User: What chemical problem does this site on the MORN repeat protein from Nocardia pose for a nanobody?

Target: MTGSEPIDVDDPDADMSNEYSQMFYRGERYTGEAVERGTDGTIIGLWTFVDGFEEGPSKSWYPDGAPKHTGMVARNRPVGEWREWYPDGRLQEVSVFDGPGKLVSRKKWDENGVLIDEIPRTGQPDAAGGAGEQGV

Starting nanobody: QVQLVESGGGLVQPGRSLRLSCAASGYDLSTHPVAWYRQAPGKQRELVASIRFGFHGNYADSVKGRFTISRDNGKNTVYLQMNSLKPEDTAVYYCNVIGEDYWGQGTQVTVSS

Backbone model:
């Protein structure tokens, strides 16, 4: 930590007005962390900027401190593995990006842990239609 | 292919609320920042609200405290909750993935007594 205090994303001096791509703080391109706070002042989000661009860790939490999402950003685009959780700590979604902004895979589960969506879709459908696939 | 469909507009009296929806097909709204824009007759299109990864929103000064943007990744949908509507909010509202050129027909919001 460089000793810089995070700014609040809702600070009147924080400006991302027409493009999310550049954060200005007090008229200058911002390098550092920004926090999102809930109504009781609890930190519920953390965003990281370098020279006005979102760059680095991206995190959020439920009000009780349980993780809600984690991921990494490179120059305003998601990279690597992104995870989201339900409030009880069960995994809700995992997305994988191969390069900045390029989604390679995603899995989503419902609140009972049942897989409800997948990209790319698994080639094992429950129906009898698996034979004769034309995608090869 | 990629389609963005805005809905939820209508004619309402000042002080009332509307909730706009932006549903996507062929594109995953959770992979990019999403924004709501509006365009009134004879005016340029303006940014109303945007949402980044996660659920944090950014707002034009004219709508702060009245509008809330949110995202439901499970439904591939972004919402704009519009409270305390005023006549100057009258416009066609569009959703758009920031940095992409995917636009729909928009949804008309008219605030009039």
């Amino acid at each position: 930590m460089t000793g810089s205090e995070p700014i609040d994303v809702d600070d009147p001096d924080a400006d991302m007005s027409n493009e999310y791509s550049q954060m200005f703080y007090r008229g200058e391109r911002y390098t550092g962390e920004a926090v999102e706070r809930g109504t009781d002042g609890t930190i519920i989000g953390l965003w990281t900027f370098v020279d006005g661009f979102e760059e680095g860790p991206s995190k959020s939490w439920y009000p009780d401190g349980a993780p809600k999402h984690t991921g990494m950003v490179a120059r305003n685009r998601p990279v690597g593995e992104w995870r989201e959780w339900y409030p009880d700590g069960r995994l809700q979604e995992v997305s994988v990006f191969d390069g900045p902004g390029k989604l390679v895979s995603r899995k989503k589960w419902d609140e009972n842990g049942v897989l409800i969506d997948e990209i790319p879709r698994t080639g094992q459908p429950d129906a009898a239609g698996g034979a004769g696939e034309q995608g090869v | 292919q990629v389609q963005l469909v805005e809905s939820g507009g209508g004619l309402v009296q000042p002080g009332r609320s509307l909730r706009l929806s932006c549903a996507a097909s062929g594109y995953d709204l959770s992979t990019h920042p999403v924004a709501w824009y509006r365009q009134a007759p004879g005016k340029q299109r303006e940014l109303v609200a945007s949402i980044r990864f996660g659920f944090h929103g950014n707002y034009a000064d004219s709508v702060k405290g009245r509008f809330t943007i949110s995202r439901d990744n499970g439904k591939n949908t972004v919402y704009l909750q519009m409270n305390s509507l005023k006549p100057e909010d009258t416009a066609v509202y569009y959703c758009n993935v920031i940095g992409e050129d995917y636009w729909g027909q928009g949804t008309q919001v008219t605030v009039s007594s």

Advisor: Its strands and loops mix aromatic rings with acidic and basic side chains, so a binder must cover greasy surface without burying charges unpaired. All structures and binding outcomes here come from computational prediction, not measurement. Numbering is sequential along each chain, not by an antibody scheme.

User: Every change is to the binder, and each step builds on the incumbent, the best design so far. Would glutamine in place of His32, isoleucine in place of Arg52, tyrosine in place of Phe53 and glycine in place of Phe55 be expected to weaken binding?

Advisor: Yes, weaker binding is predicted. Neither this variant nor the start has a reliable pose, so contacts cannot say why.

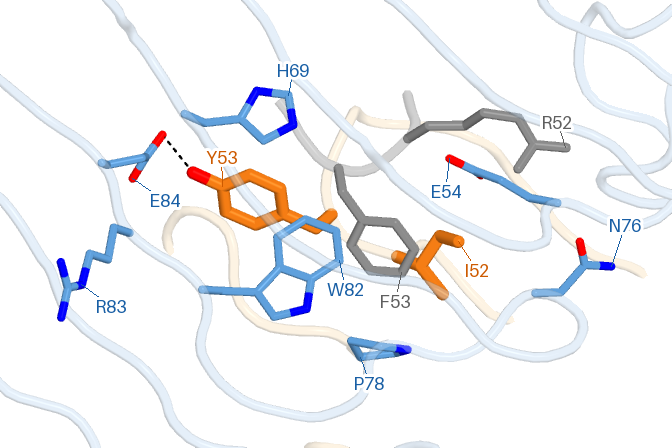
Tyr53 and Ile52 near target Glu54, Asn76 and Trp82, with old side chains gray, new ones orange and target residues blue. Here and below, any dashes link polar atoms that lie close in one sampled model; some don't hold up in repeat predictions, and the text doesn't count them.

User: Which way does predicted affinity move with leucine in place of Pro33 and valine in place of Arg52?

Advisor: Downward, by prediction. The docking stays uncertain, leaving the loss unexplained.

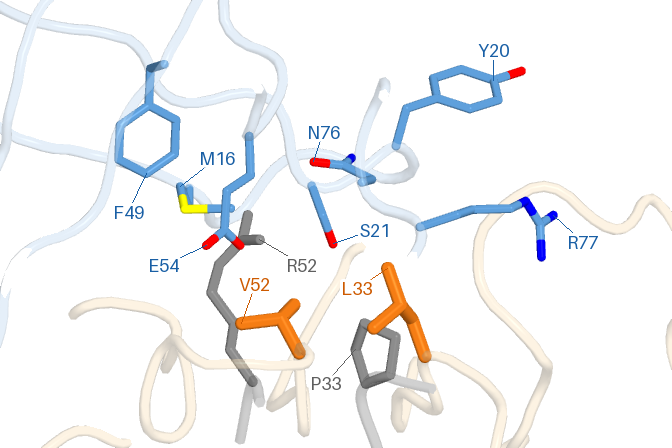
Val52 and Leu33 near target Tyr20, Ser21 and Glu54.

User: Is isoleucine in place of His56 an improvement?

Advisor: No, predicted binding is about the same, still without a settled pose. The start remains the incumbent.

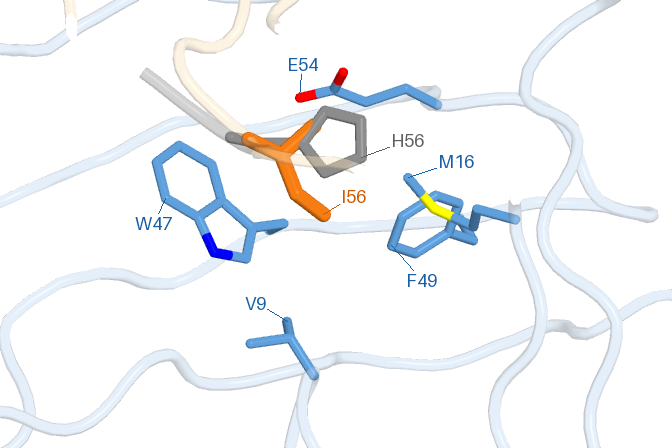
Ile56 near target Met16, Trp47 and Phe49, with the old binder overlaid on the new pose.

User: Is the variant with arginine in place of His56 and serine in place of Asn58 predicted to bind less well?

Advisor: No, better binding is expected, and both changes carry forward. A credible pose appears, with Arg56 in CDR2 forming a salt bridge to target Asp10 and Ser58 grazing target Met16. Charge pairing plausibly helps, though neither change is tested alone.

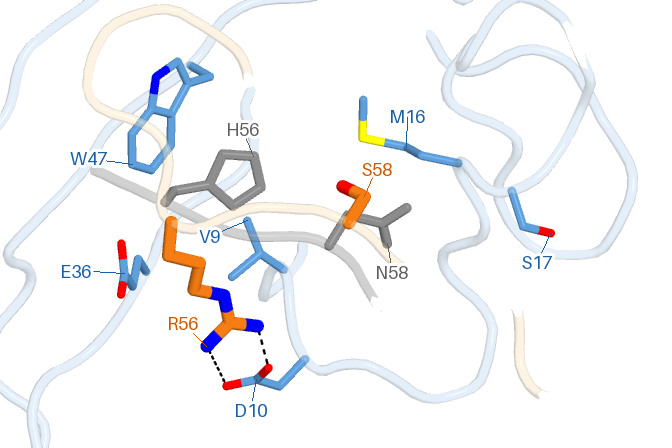
Arg56 and Ser58 near target Asp10, Met16 and Glu36.

User: Where does computed affinity go with leucine in place of Asp28, glycine in place of Pro33, histidine in place of Arg56 and tryptophan in place of Tyr59?

Advisor: Sharply downward in the prediction, and the pose becomes unreliable. Arg56's bridge and Pro33's packing on target Asn76 may matter more than the light contacts of Asp28 and Tyr59, but blame cannot be divided.

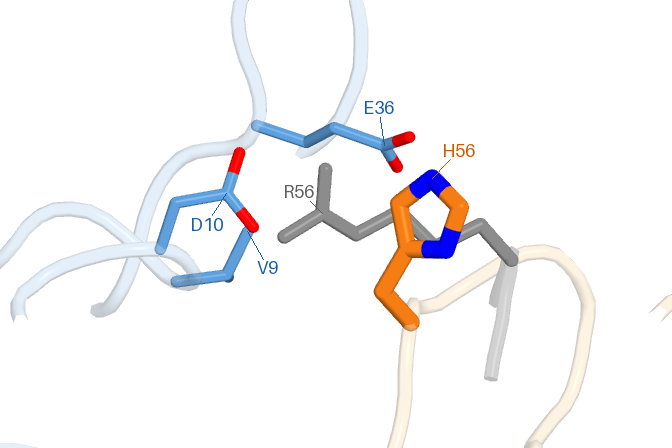
Histidine in place of Arg56, near target Val9, Asp10 and Glu36.

User: Do tryptophan in place of Phe55 and phenylalanine in place of Ile98 improve predicted binding?

Advisor: No, a large regression is predicted, with no dependable pose. Phe55 packs on target Val9 and Trp47 in the incumbent, and Ile98 in CDR3 on target Tyr20. Bigger rings may overfill either spot.

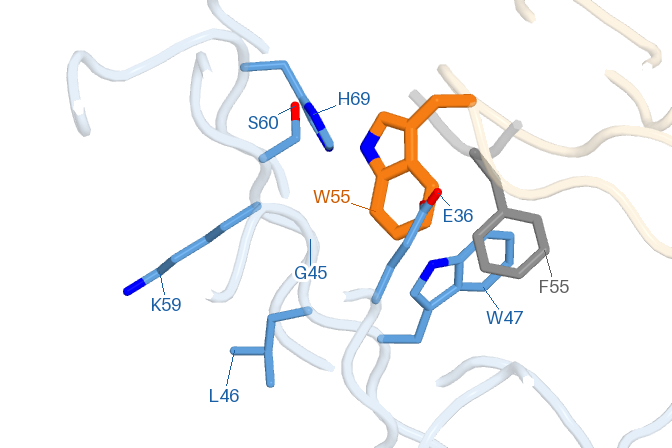
Trp55 near target Trp47, Ser60 and His69.

User: Is asparagine in place of both Asp28 and Gly54 expected to weaken binding?

Advisor: Yes, much weaker binding is predicted, and the docking loses definition. The incumbent's Asp28 lies lightly against target Leu103 and Arg106, and its Gly54 against target Trp47 and His69. Losing the charge or crowding the glycine's spot could be responsible.

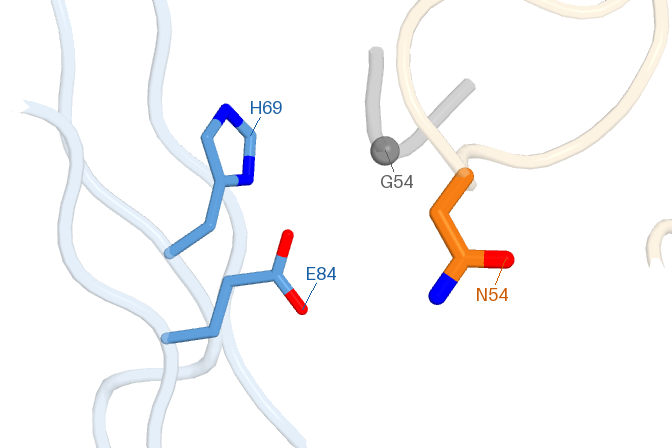
Asn54 near target His69 and Glu84.

User: Which direction does predicted affinity take with isoleucine in place of Thr31 and glycine in place of Tyr59?

Advisor: Downward, as modelled. Position 31 in CDR1 trades target Phe97 for Leu103, and position 59 loses its faint contact with target Ser17. Arg56's bridge also breaks, perhaps because glycine loosens CDR2.

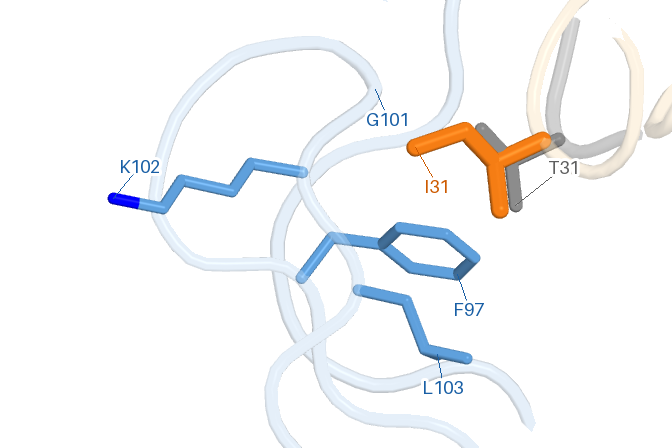
Ile31 near target Phe97 and Leu103, with the old binder overlaid on the new pose.

User: Are serine in place of Arg56 and alanine in place of Glu100 an improvement?

Advisor: No, a predicted regression. Their respective salt bridges to target Asp10 and Arg77 vanish, a likely cause, and Ser56 only brushes target Glu36.

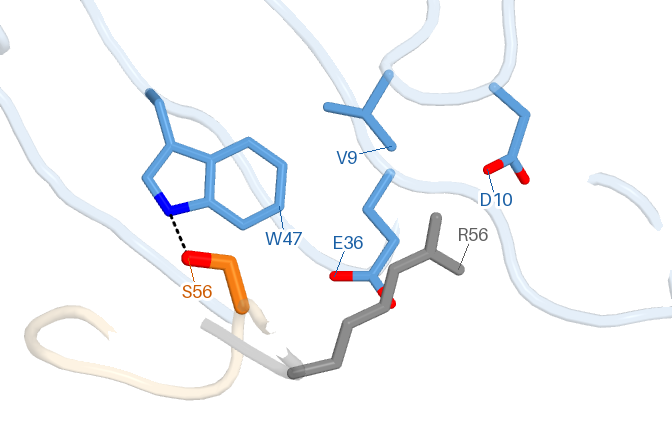
Ser56 near target Asp10, Glu36 and Trp47.

User: Would the variant with valine in place of Phe53 be expected to bind less well?

Advisor: No, better binding is predicted, and it becomes the incumbent. Valine keeps the ring's packing on target Pro78 and Trp82 but leaves target Arg77. The smaller group seemingly lets CDR2 settle: Gly54's backbone now hydrogen-bonds to target Trp47, and binder Ser58 packs on target Met16.

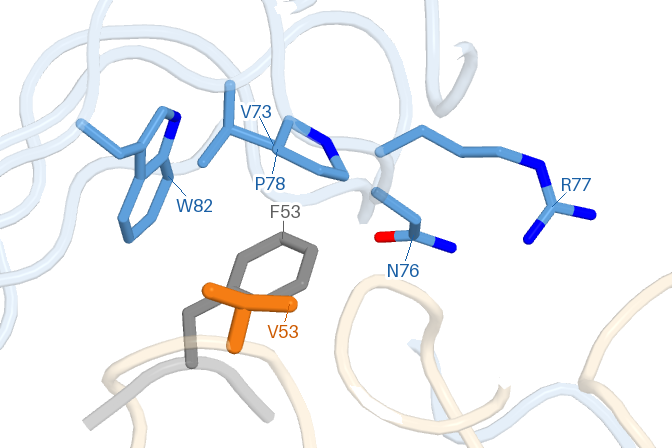
Val53 near target Arg77, Pro78 and Trp82.

User: How does modelled affinity move with glutamine in place of both His32 and Pro33, valine in place of Ile98 and tyrosine in place of Gly99?

Advisor: Upward in the prediction, so all four stay. Position 32 gives up target Arg77 and Gly101, while 33 exchanges packing on target Asn76 for a hydrogen bond to target Ser21. Val98 still holds target Tyr20, and Tyr99 covers both Tyr20 and Arg77, where glycine offered little. The added bond and ring may outweigh lost framework contacts, though no single change earns the credit.

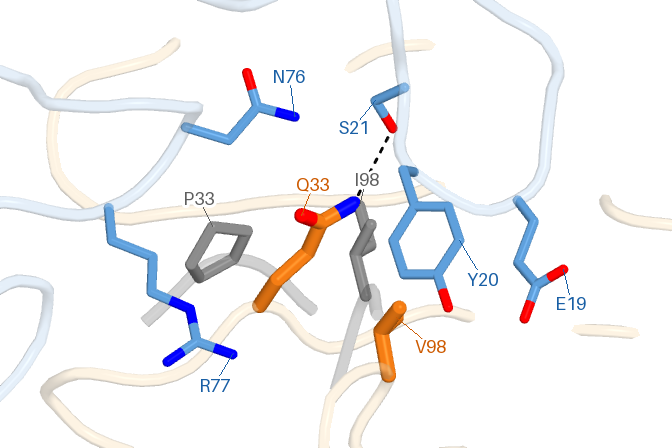
Gln33 and Val98 near target Glu19, Tyr20 and Ser21.

User: Do glycine in place of Phe55 and lysine in place of Gly57 make an improvement?

Advisor: No, a steep regression is predicted, and the pose shifts. Phe55's packing on target Met16, Trp47 and Phe49 disappears, probably a costly hydrophobic loss. Position 57 has no steady partner before or after.

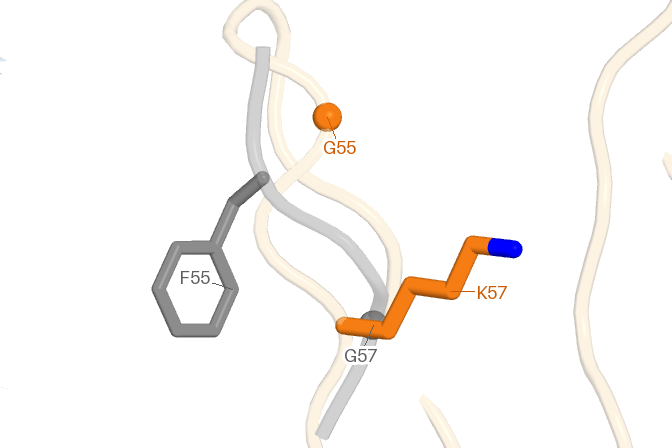
Gly55 and Lys57, with the old binder overlaid on the new pose and no target residue close enough to draw.

User: Are lysine in place of Gly57 and aspartate in place of Glu100 predicted to weaken binding?

Advisor: Yes, far weaker binding is expected. Neither position holds the target in either design, so the cause seems indirect. Elsewhere, Thr31 leaves target Leu103 and Ser50 loses its hydrogen bond to target Ser21.

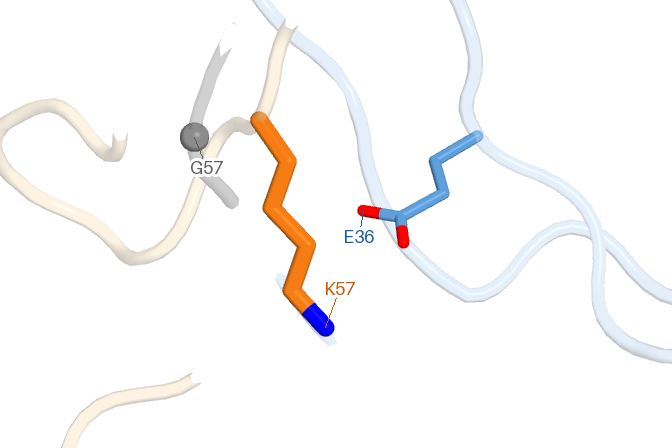
Lys57 near target Glu36.

User: Which way does computed affinity go with valine in place of Arg52 and aspartate in place of Glu100?

Advisor: Downward, by prediction. Arg52 bridges to target Glu54 and hydrogen-bonds to target Asn76 and the Ser21 backbone; valine keeps only packing on Asn76. Leaving those polar groups unserved may hurt, but Asp100, though without a steady contact, could contribute.

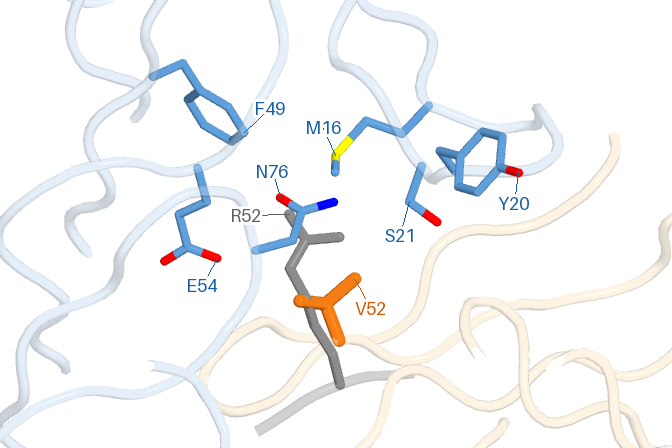
Val52 near target Ser21, Glu54 and Asn76.

User: Is it an improvement to put valine in place of Thr31, proline in place of Gln33, phenylalanine in place of Val53 and isoleucine in place of Val98?

Advisor: No, a large predicted regression, with a shifted pose. Val31 and Ile98 find additional packing, and Phe53 moves from target Pro78 toward His69 and Glu84, but proline cannot keep Gln33's bond to target Ser21. Extra packing apparently fails to replace polar anchoring.

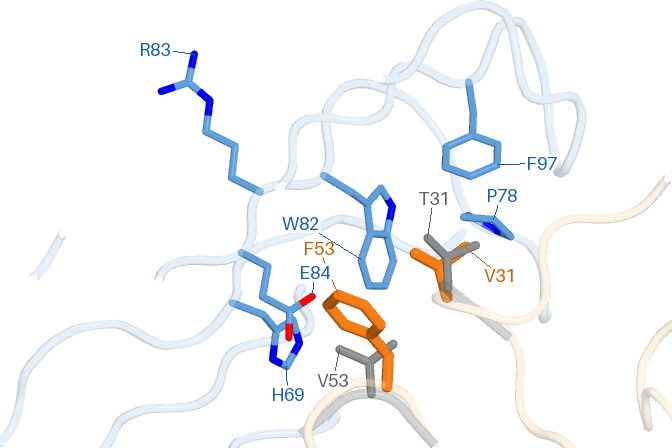
Phe53 and Val31 near target His69, Trp82 and Phe97, with the old binder overlaid on the new pose.

User: Would the variant with leucine in place of both Arg52 and Tyr59 be expected to bind less well?

Advisor: Yes, much weaker binding is predicted. The pose moves, Leu52 offers only packing on target Met16 instead of arginine's polar network, and Leu59 leaves target Ser17. Binder Ser58 also loses its bond to target Ser21, again suggesting uncompensated polar losses.

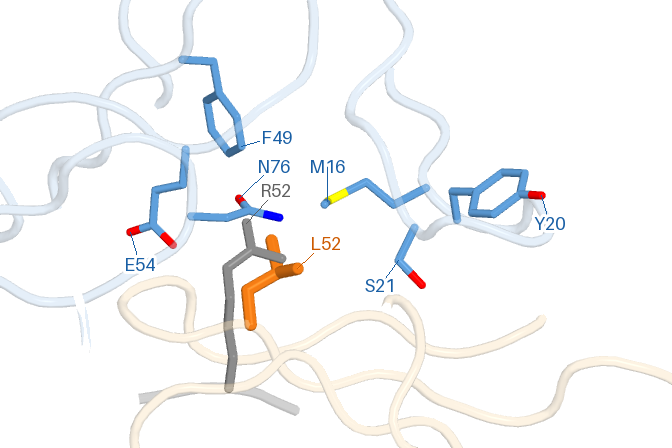
Leu52 near target Met16, Ser21 and Glu54.

User: Which direction does predicted affinity move with valine in place of Arg52 and lysine in place of Gly57?

Advisor: Upward in the prediction, and both are kept. In a shifted pose, Val52 only skims target Ser21 and Glu54, while Lys57 forms a salt bridge to target Glu36, which glycine cannot. Arg56 now holds target Glu54 and the Ser21 backbone, Arg52's former partners, and Asp28 gains a bridge to target Lys108. Both changes lose in other combinations, so they may depend on each other, with valine making room for the rearrangement.

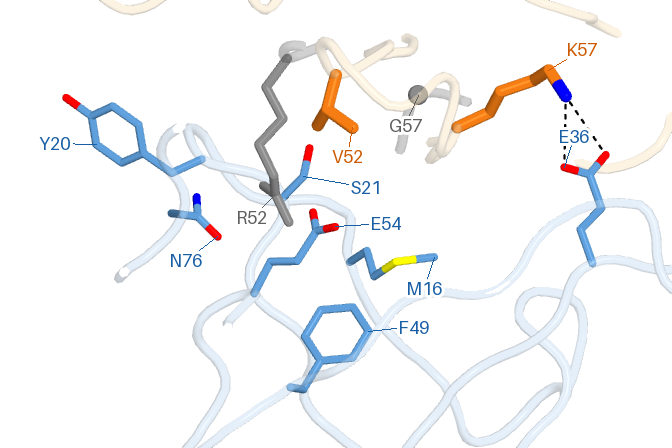
Val52 and Lys57 near target Ser21, Glu36 and Glu54.

User: Which design is best overall?

Advisor: This one, with a confidently modelled interface and far better predicted binding than the start: QVQLVESGGGLVQPGRSLRLSCAASGYDLSTQQVAWYRQAPGKQRELVASIVVGFRKSYADSVKGRFTISRDNGKNTVYLQMNSLKPEDTAVYYCNVVYEDYWGQGTQVTVSS

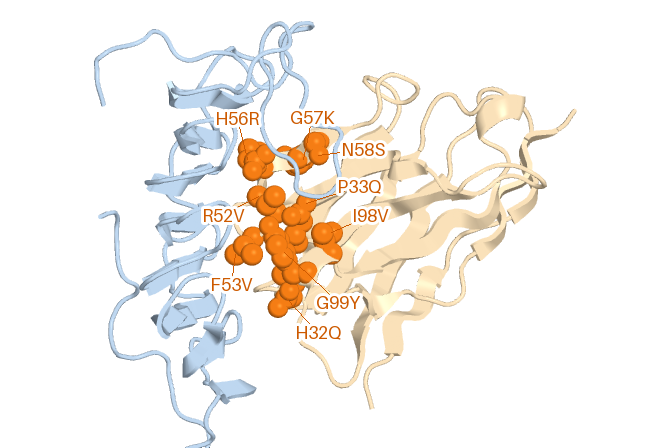
The final complex, target pale blue and binder pale orange, with side chains that differ from the start as orange spheres.

User: What does this target want from a binder?

Advisor: The predictions favor paired charges: binder Arg56 and Lys57 against target Glu54 and Glu36, and binder Asp28 against target Arg106 and Lys108, despite nearby target Glu93 and Asp117. They favor hydrogen-bonding side chains at binder 33 and 58 for target Ser21, and glycine at 54 beside target Trp47.

For packing, they favor compact valines at binder 53 and 98, on target Trp82 and Tyr20, and Thr31 on target Phe97 and Leu103. Rings suit binder 55, against target Lys68, His69 and Glu84, and binder 99, against target Tyr20 and Arg77.

They disfavor a ring at 53 and, less certainly because those changes come in groups, resizing Phe55, adding lysine at 57 without an acidic partner, or removing Arg52 when nothing takes over its polar contacts.